The nanobody in this case covers a patch of enoyl-CoA hydratase where helices, strands and loops meet, and where greasy and aromatic side chains lie among positively charged ones. The enzyme family is best known for adding water to unsaturated acyl-CoA thioesters during fatty acid breakdown.

Target, enoyl-CoA hydratase: MTVAAHGPVTVIGLNRPDVRNAVDRPTAQALADAFRAFDADSEASVAVLHGEHGTFCAGADLKAIASDEGNRVAADGDGPMGPTRLRLGKPVIAALTGHAVAGGLELALWADLRVAEESAVMGVFCRRWGVPLIDGGTVRLPRLIGTSRAMDLVLTGRPVSAAEALDIGLVNRVVPDGTALTAAIELATEISRFPQECMRRDRLSLLEQEGLGEEAAIRNEYDHGLVSLQAGAVAGAARFADGAGRHGSFGSAQTTEQTTEQTTEETGR

Starting nanobody: QVQLQESGGGLVQAGGSLRLSCAASGSSIIDFDITWYRQAPGKQREWVATMYDGGWLFYASSVEGRFTLSRDNAKNTVYLQMNSLKPEDTAVYYCNLDFGIDEYWGQGTQVTVSS

Backbone model:
Amino acid sequence: MTVAAHGPVTVIGLNRPDVRNAVDRPTAQALADAFRAFDADSEASVAVLHGEHGTFCAGADLKAIASDEGNRVAADGDGPMGPTRLRLGKPVIAALTGHAVAGGLELALWADLRVAEESAVMGVFCRRWGVPLIDGGTVRLPRLIGTSRAMDLVLTGRPVSAAEALDIGLVNRVVPDGTALTAAIELATEISRFPQECMRRDRLSLLEQEGLGEEAAIRNEYDHGLVSLQAGAVAGAARFADGAGRHGSFGSAQTTEQTTEQTTEETGR
Amino acid sequence: QVQLQESGGGLVQAGGSLRLSCAASGSSIIDFDITWYRQAPGKQREWVATMYDGGWLFYASSVEGRFTLSRDNAKNTVYLQMNSLKPEDTAVYYCNLDFGIDEYWGQGTQVTVSS
Repeated sequence: MTVAAHGPVTVIGLNRPDVRNAVDRPTAQALADAFRAFDADSEASVAVLHGEHGTFCAGADLKAIASDEGNRVAADGDGPMGPTRLRLGKPVIAALTGHAVAGGLELALWADLRVAEESAVMGVFCRRWGVPLIDGGTVRLPRLIGTSRAMDLVLTGRPVSAAEALDIGLVNRVVPDGTALTAAIELATEISRFPQECMRRDRLSLLEQEGLGEEAAIRNEYDHGLVSLQAGAVAGAARFADGAGRHGSFGSAQTTEQTTEQTTEETGR
Repeated sequence: QVQLQESGGGLVQAGGSLRLSCAASGSSIIDFDITWYRQAPGKQREWVATMYDGGWLFYASSVEGRFTLSRDNAKNTVYLQMNSLKPEDTAVYYCNLDFGIDEYWGQGTQVTVSS
């Protein structure tokens, strides 16, 4: 497993090519710890999760029940894949290359956004072996694609192409092969330039509403929004008093063009 | 141990056809997902086509309509029929079998398409 910083972006990579980036017990622990460290890091804004060597993740080894060498399977604490039970305060983008299947699909679903290569495949491939989804797959998949489409994938274990995944809302972007990591870093960099308090609170409101009735969800949204408005009003007033926003130059000053230009050249999108 | 041997590559004129074969030994191919990749000199490896368990067929947009992936379980062999070949199809073609976390690669066969 690798961890690298690209300015405000933390890049976390699976690096087990001999097993197609399958997540074993030590890898699951390292992933969970890496994302906790990312969430606590004041210099980090967005994380990118990817697989090195041409595949995202083939899943977990859950075949050994009660094995000391198998993934941790317990009702409490971290999920068998590691981070899939974590509720971070910051966004995660999954860069999908090759296979994102079984527990690997569940890692991808745990991320907030998915950027897939044309040749990427997703699926509940564990259907073939009777290994269950226990890293949030039956919870998160229908939230993205609706219950009917999720049931089809869960029951059949069929493959989903990157093109279909985009059409049904399973992934947010499809990019040329070899470019998913670069495209995810570009998107992460773009997000990192926005006022982070407001973005992070809108994200939390989106995630938290799934367990609330509408009235409670709207109240929770309002509570997050008040904090954001306070922070934004203070910052905006300070910039206006300094003259930065008086003539409409306010939104163009952040280093967006330099980062966007570099990122756009590498991904072609 | 599963071993793969590709064959059927060679030199062909643009517009021509070739049929690549990938013979497996050491295990039946019946449970594997089957993929062809290609790699031209100086370029990264490119996905061409995959047959998933259950007979689901996916093709890269660059080859769809021209290439057909098939298998013969009795001969333990995978085929890639390549029609309407273009100079851009020139590459070393690799057969790949995967099952869960297990993945096996052939050594590759050269396809050269002359204009």

Residues are numbered sequentially along each chain. Every structure and every verdict on binding given here was computed, not measured.

The target's helices supplied Leu62, Lys63, Phe125, Arg128 and Trp129 to this patch, its strands His99 and Val121, and its loops a rim that included Asp18, Val19, Arg20 and the stretch from Arg158 to Ser161. In the starting model, the binder's Tyr52, Trp56 and Phe58, all in CDR2, lay against Val121, Phe125 and the 158–161 loop. Asp33 in CDR1 formed a salt bridge with target Arg128. In CDR3, Asp98 paired with target Arg20, Phe99 met Trp129, and Ile101 met Val19. Each mutant below was compared with the parent, the best design so far.

Mutant 1: Tyr52Trp

The first change enlarged an aromatic residue in CDR2. Tyr52 rested on target Val121, Phe125 and Pro159. Tyr52Trp was predicted to impair binding, and by a large margin, so the parent was kept. The model could not place Trp52 dependably against the target. The likely reason is size: the bulkier double ring may not fit a space that held a single one.

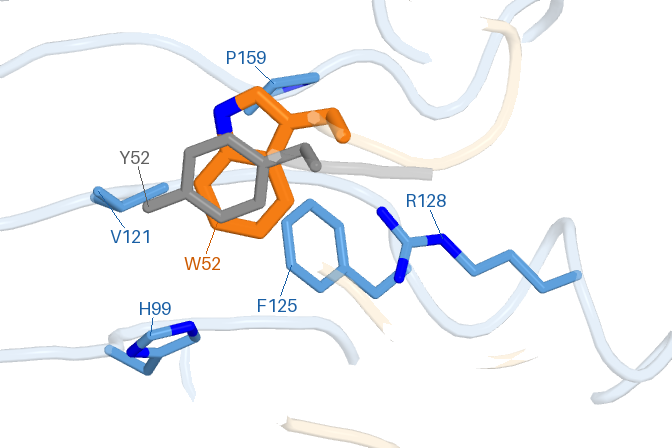
Tyr52Trp in the binder, with the old side chain in gray, the new one in orange and target residues His99, Val121, Phe125, Arg128 and Pro159 in blue. Each close-up shows one of several predicted models, with close polar atoms joined by dashes; the text counts only contacts that most of the models share.

Mutant 2: Tyr52Val

The same residue, still touching target Val121, Phe125 and Pro159, was changed to a small aliphatic one. Should the binder carry Tyr52Val, its affinity for the target would be expected to fall steeply. The parent was again retained. Val52 had no reliable placement in the model, perhaps because it is too small to span the surface that the tyrosine ring had covered.

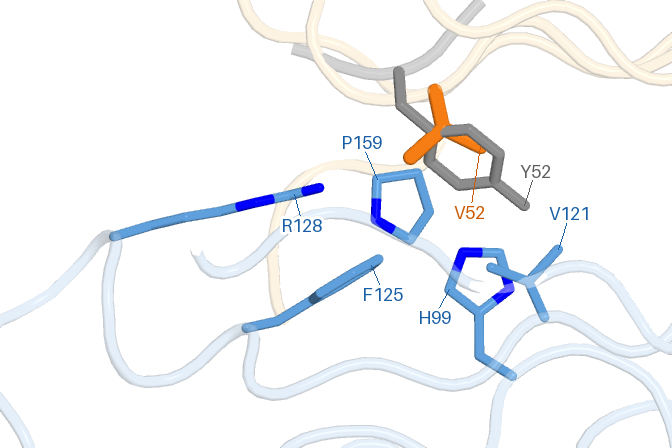
Tyr52Val in the binder, shown with target residues His99, Val121, Phe125, Arg128 and Pro159.

Mutant 3: Glu103Gln

This change removed a negative charge near the end of CDR3 while nearly preserving the side chain's size. Glu103 lay against target Arg20. Glu103Gln was worth a look as a swap predicted to leave binding about where it was, and the parent did not change. Gln103 still lay against Arg20. Elsewhere, Tyr52 gained a contact with target His99, while Asp98 lost its packing against Arg20. The similar size and polarity of glutamine probably explain the small effect.

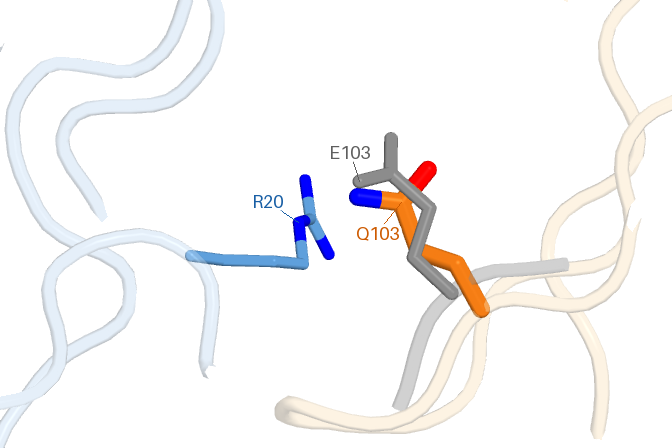
Glu103Gln in the binder, beside target Arg20.

Mutant 4: Phe99Leu with Asp102Phe

Two CDR3 residues changed together. Phe99 packed against target Trp129, whereas Asp102 had no steady contact with the target. The predicted effect of the pair on binding, judged against the parent, was a plain reduction, and neither change was carried forward. Neither Leu99 nor Phe102 settled into a dependable position. Losing the aromatic pairing with Trp129 may have contributed, but the two changes were never separated.

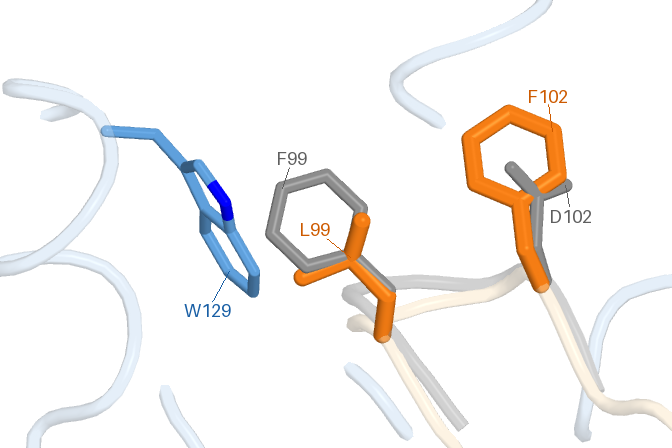
Phe99Leu and Asp102Phe in the binder, near target Trp129.

Mutant 5: Asp53Ser

Asp53, in CDR2 beside Tyr52, made only marginal contact with target Arg128. The change replaced its charged side chain with a small polar one. Asp53Ser was predicted to make no real difference to binding, and the parent stood. Ser53 touched Arg128 just as lightly. With so little contact at stake on either side of the swap, a near-neutral result is unsurprising.

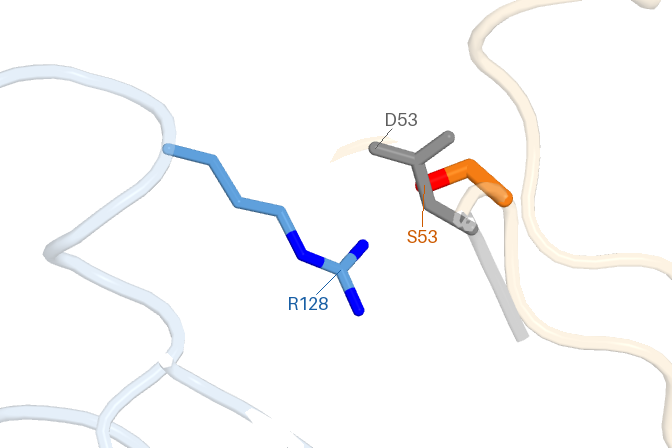
Asp53Ser in the binder, facing target Arg128.

Mutant 6: Tyr52Glu

Here the ring resting on target Val121, Phe125 and Pro159 gave way to a negatively charged side chain. Should the binder carry Tyr52Glu, its predicted affinity for the target would fall by a wide margin. The parent was left unaltered. The model found no trustworthy position for Glu52. A charged group is probably a poor substitute for an aromatic ring on a largely nonpolar surface.

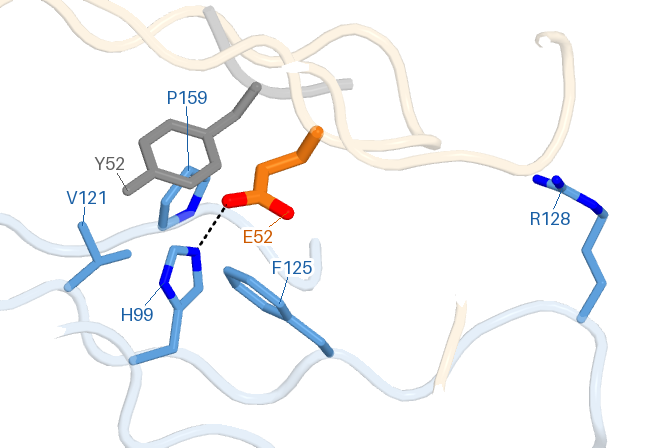
Tyr52Glu in the binder, shown with target residues His99, Val121, Phe125, Arg128 and Pro159.

Mutant 7: Glu103Pro

Position 103 was changed again, this time to proline. Glu103 in the parent lay against target Arg20. Glu103Pro was worth a look because it was predicted to impair binding plainly, though not drastically, and the parent was kept. Pro103 had no firm position against the target. Unlike glutamine, proline is nonpolar and has little to offer a charged arginine, which may account for the loss.

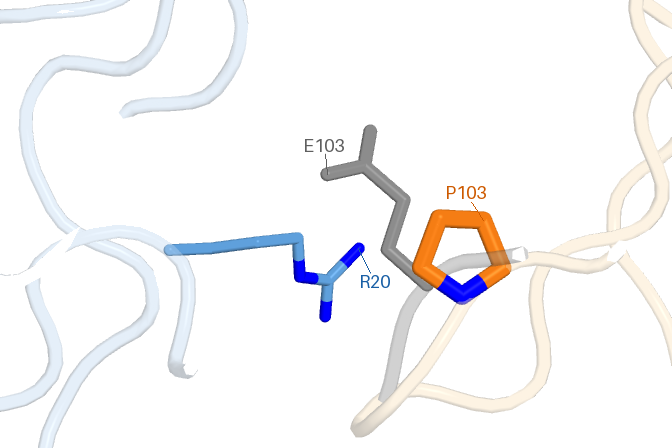
Glu103Pro in the binder, beside target Arg20.

Mutant 8: Asp33Met

Asp33, in CDR1, formed a salt bridge with target Arg128. The change put a long, uncharged side chain in its place. The predicted effect of Asp33Met on binding, judged against the parent, was a clear reduction, so aspartate stayed. Met33 was not confidently placed. Methionine carries no charge to pair with arginine, and the lost salt bridge is the likeliest cause.

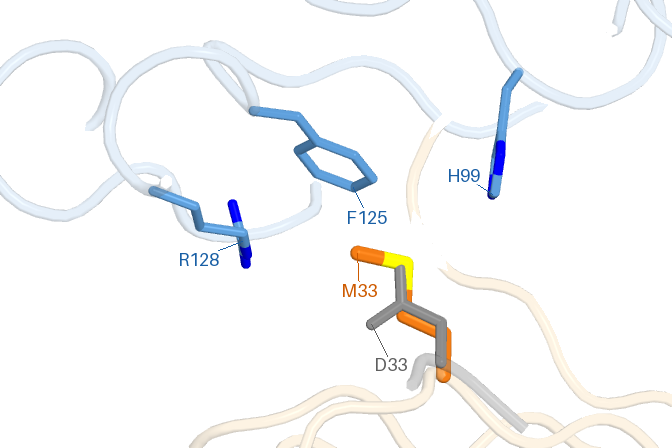
Asp33Met in the binder, shown with target residues His99, Phe125 and Arg128.

Mutant 9: Asp53Tyr

Position 53 was changed once more, now to a large aromatic residue. The parent's Asp53 did little more than graze target Arg128. Asp53Tyr was predicted to improve binding by a plain margin, and the mutant became the new parent. Tyr53 now packed against Arg128. A broad aromatic ring can cover an arginine side chain far better than a short side chain can, which probably explains the predicted gain.

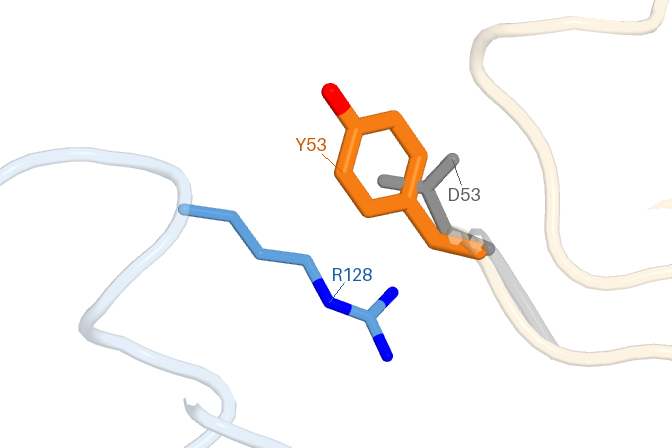
Asp53Tyr in the binder, against target Arg128.

Mutant 10: Gly100Ser with Asp102Trp

Two CDR3 residues changed together in the new parent. The backbone of Gly100 made a hydrogen bond to target Arg20, and Asp102 now formed a salt bridge with target Lys63. Should the binder carry both changes, its affinity for the target would be expected to rise clearly. The pair was carried forward into the parent. Ser100 kept the backbone hydrogen bond and added contacts with Leu62 and Trp129, while Trp102 packed on Leu62 and Lys63. The added contact surface may have outweighed the lost salt bridge, but neither change can claim the gain alone.

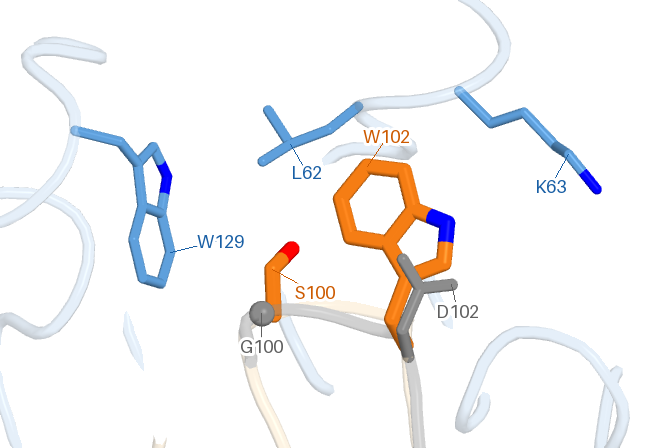
Gly100Ser and Asp102Trp in the binder, near target residues Leu62, Lys63 and Trp129.

Mutant 11: Tyr52Phe with Tyr53Phe

Both neighboring tyrosines in CDR2 lost their hydroxyl groups. Tyr52 lay on target Val121, Phe125 and Pro159, and Tyr53 on Arg128. The double change was worth a look because it was predicted to hardly move binding, and the parent kept its tyrosines. Phe52 and Phe53 preserved all of these contacts. The rings, rather than the hydroxyls, probably do most of the work here.

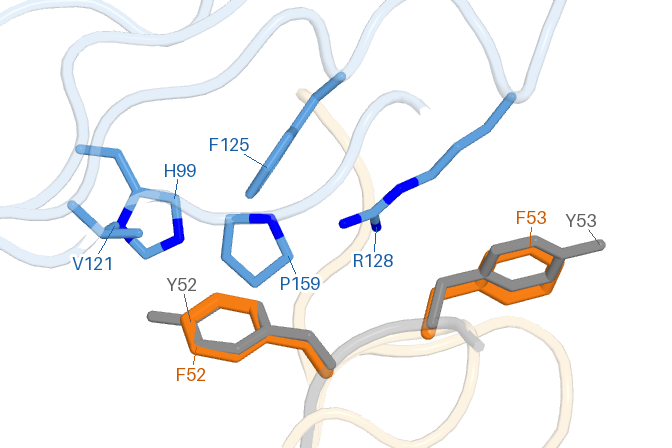
Tyr52Phe and Tyr53Phe in the binder, shown with target residues His99, Val121, Phe125, Arg128 and Pro159.

Mutant 12: Tyr52Asp with Ile101Leu

One change gave position 52 a short, charged side chain. The other swapped one aliphatic residue for another in CDR3, where Ile101 packed on target Val19 and Lys63. Tyr52 held its usual place on Val121, Phe125 and Pro159. The predicted effect on binding, judged against the parent, was a severe reduction, and both changes were dropped. Neither new side chain was placed with confidence. Putting a charge where the ring had been is a plausible cause, but the share due to Ile101Leu is unknown.

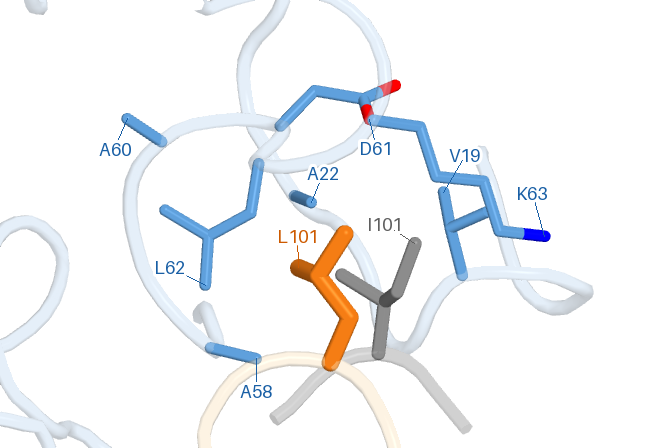
Ile101Leu in the binder, shown with target residues Val19, Ala22, Ala58, Ala60, Asp61, Leu62 and Lys63.

Mutant 13: Phe99Arg with Ser100Thr

Phe99 packed on target Trp129. Its neighbor Ser100 touched Leu62 and Trp129, and its backbone held a hydrogen bond to Arg20. The two changes together were predicted to impair binding heavily, and the parent was retained. Arg99 still lay on Trp129, and Thr100 kept its two packing contacts but lost the backbone hydrogen bond. Ile101 even gained contacts with Ala22 and Asp61. The missing hydrogen bond may matter, yet the contacts do not fully explain so large a drop, nor say which change caused it.

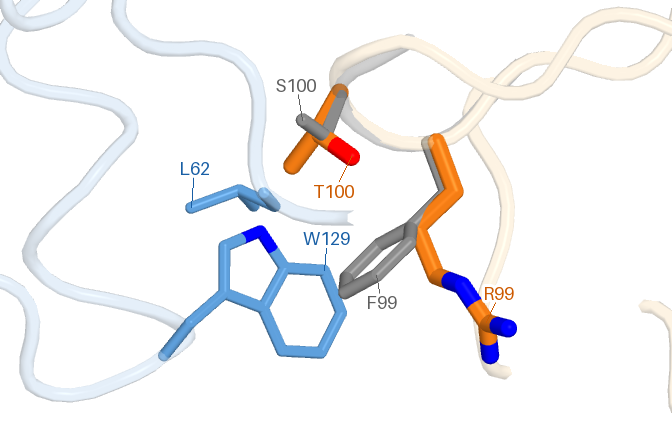
Phe99Arg and Ser100Thr in the binder, near target residues Leu62 and Trp129.

Mutant 14: Ile101Val

Ile101, packed on target Val19 and Lys63, was shortened by one carbon. Should the binder carry Ile101Val, its affinity for the target would be predicted to rise plainly, and the change was adopted. Val101 touched the same two residues as before, so the contacts do not explain the gain. A slightly easier fit for the smaller side chain is possible, but no more than that.

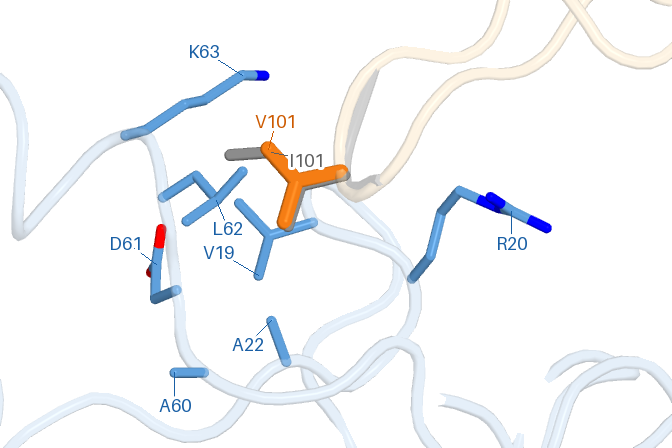
Ile101Val in the binder, shown with target residues Val19, Arg20, Ala22, Ala60, Asp61, Leu62 and Lys63.

The final design

This last mutant was the best overall, and was predicted to bind far better than the starting nanobody. It carried Asp53Tyr, Gly100Ser, Ile101Val and Asp102Trp.

Final nanobody: QVQLQESGGGLVQAGGSLRLSCAASGSSIIDFDITWYRQAPGKQREWVATMYYGGWLFYASSVEGRFTLSRDNAKNTVYLQMNSLKPEDTAVYYCNLDFSVWEYWGQGTQVTVSS

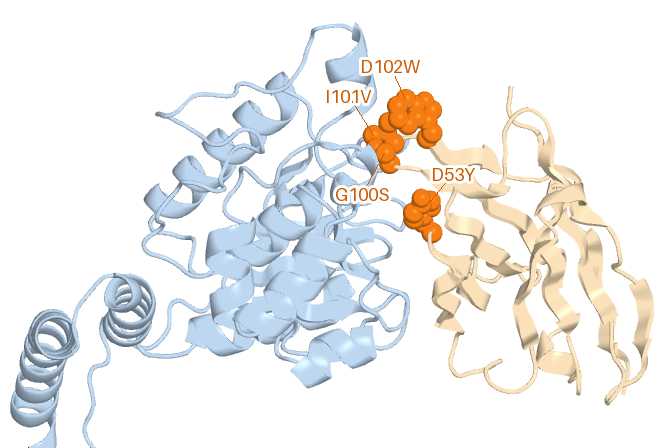
The whole final complex, with the target in pale blue, the binder in pale orange and the side chains that differ from the start as orange spheres.

What this target wants from a binder

The predictions favor a single aromatic ring at position 52, over target Val121, Phe125 and Pro159. Tyrosine served well, and phenylalanine seemed equivalent when tested alongside Tyr53Phe. Tryptophan, valine and glutamate were all predicted to be costly there, and aspartate fared badly in a pair. Position 53 favors an aromatic residue against Arg128, where aspartate and serine made little contact.

Charge matters at position 33, where the predictions favor keeping an acid opposite Arg128. At position 103, glutamate or glutamine suits Arg20, and proline is best avoided.

In the rest of CDR3, phenylalanine at position 99 is the safer choice beside Trp129, though leucine and arginine were tested there only in pairs. Serine at 100 with tryptophan at 102 was favored as a combination over Leu62 and Lys63. Valine was favored over isoleucine at 101, for reasons the contacts leave open.

Trp47, Trp56, Phe58 and Asp98 also met the target in the final model, but none was varied, so their importance remains an assumption.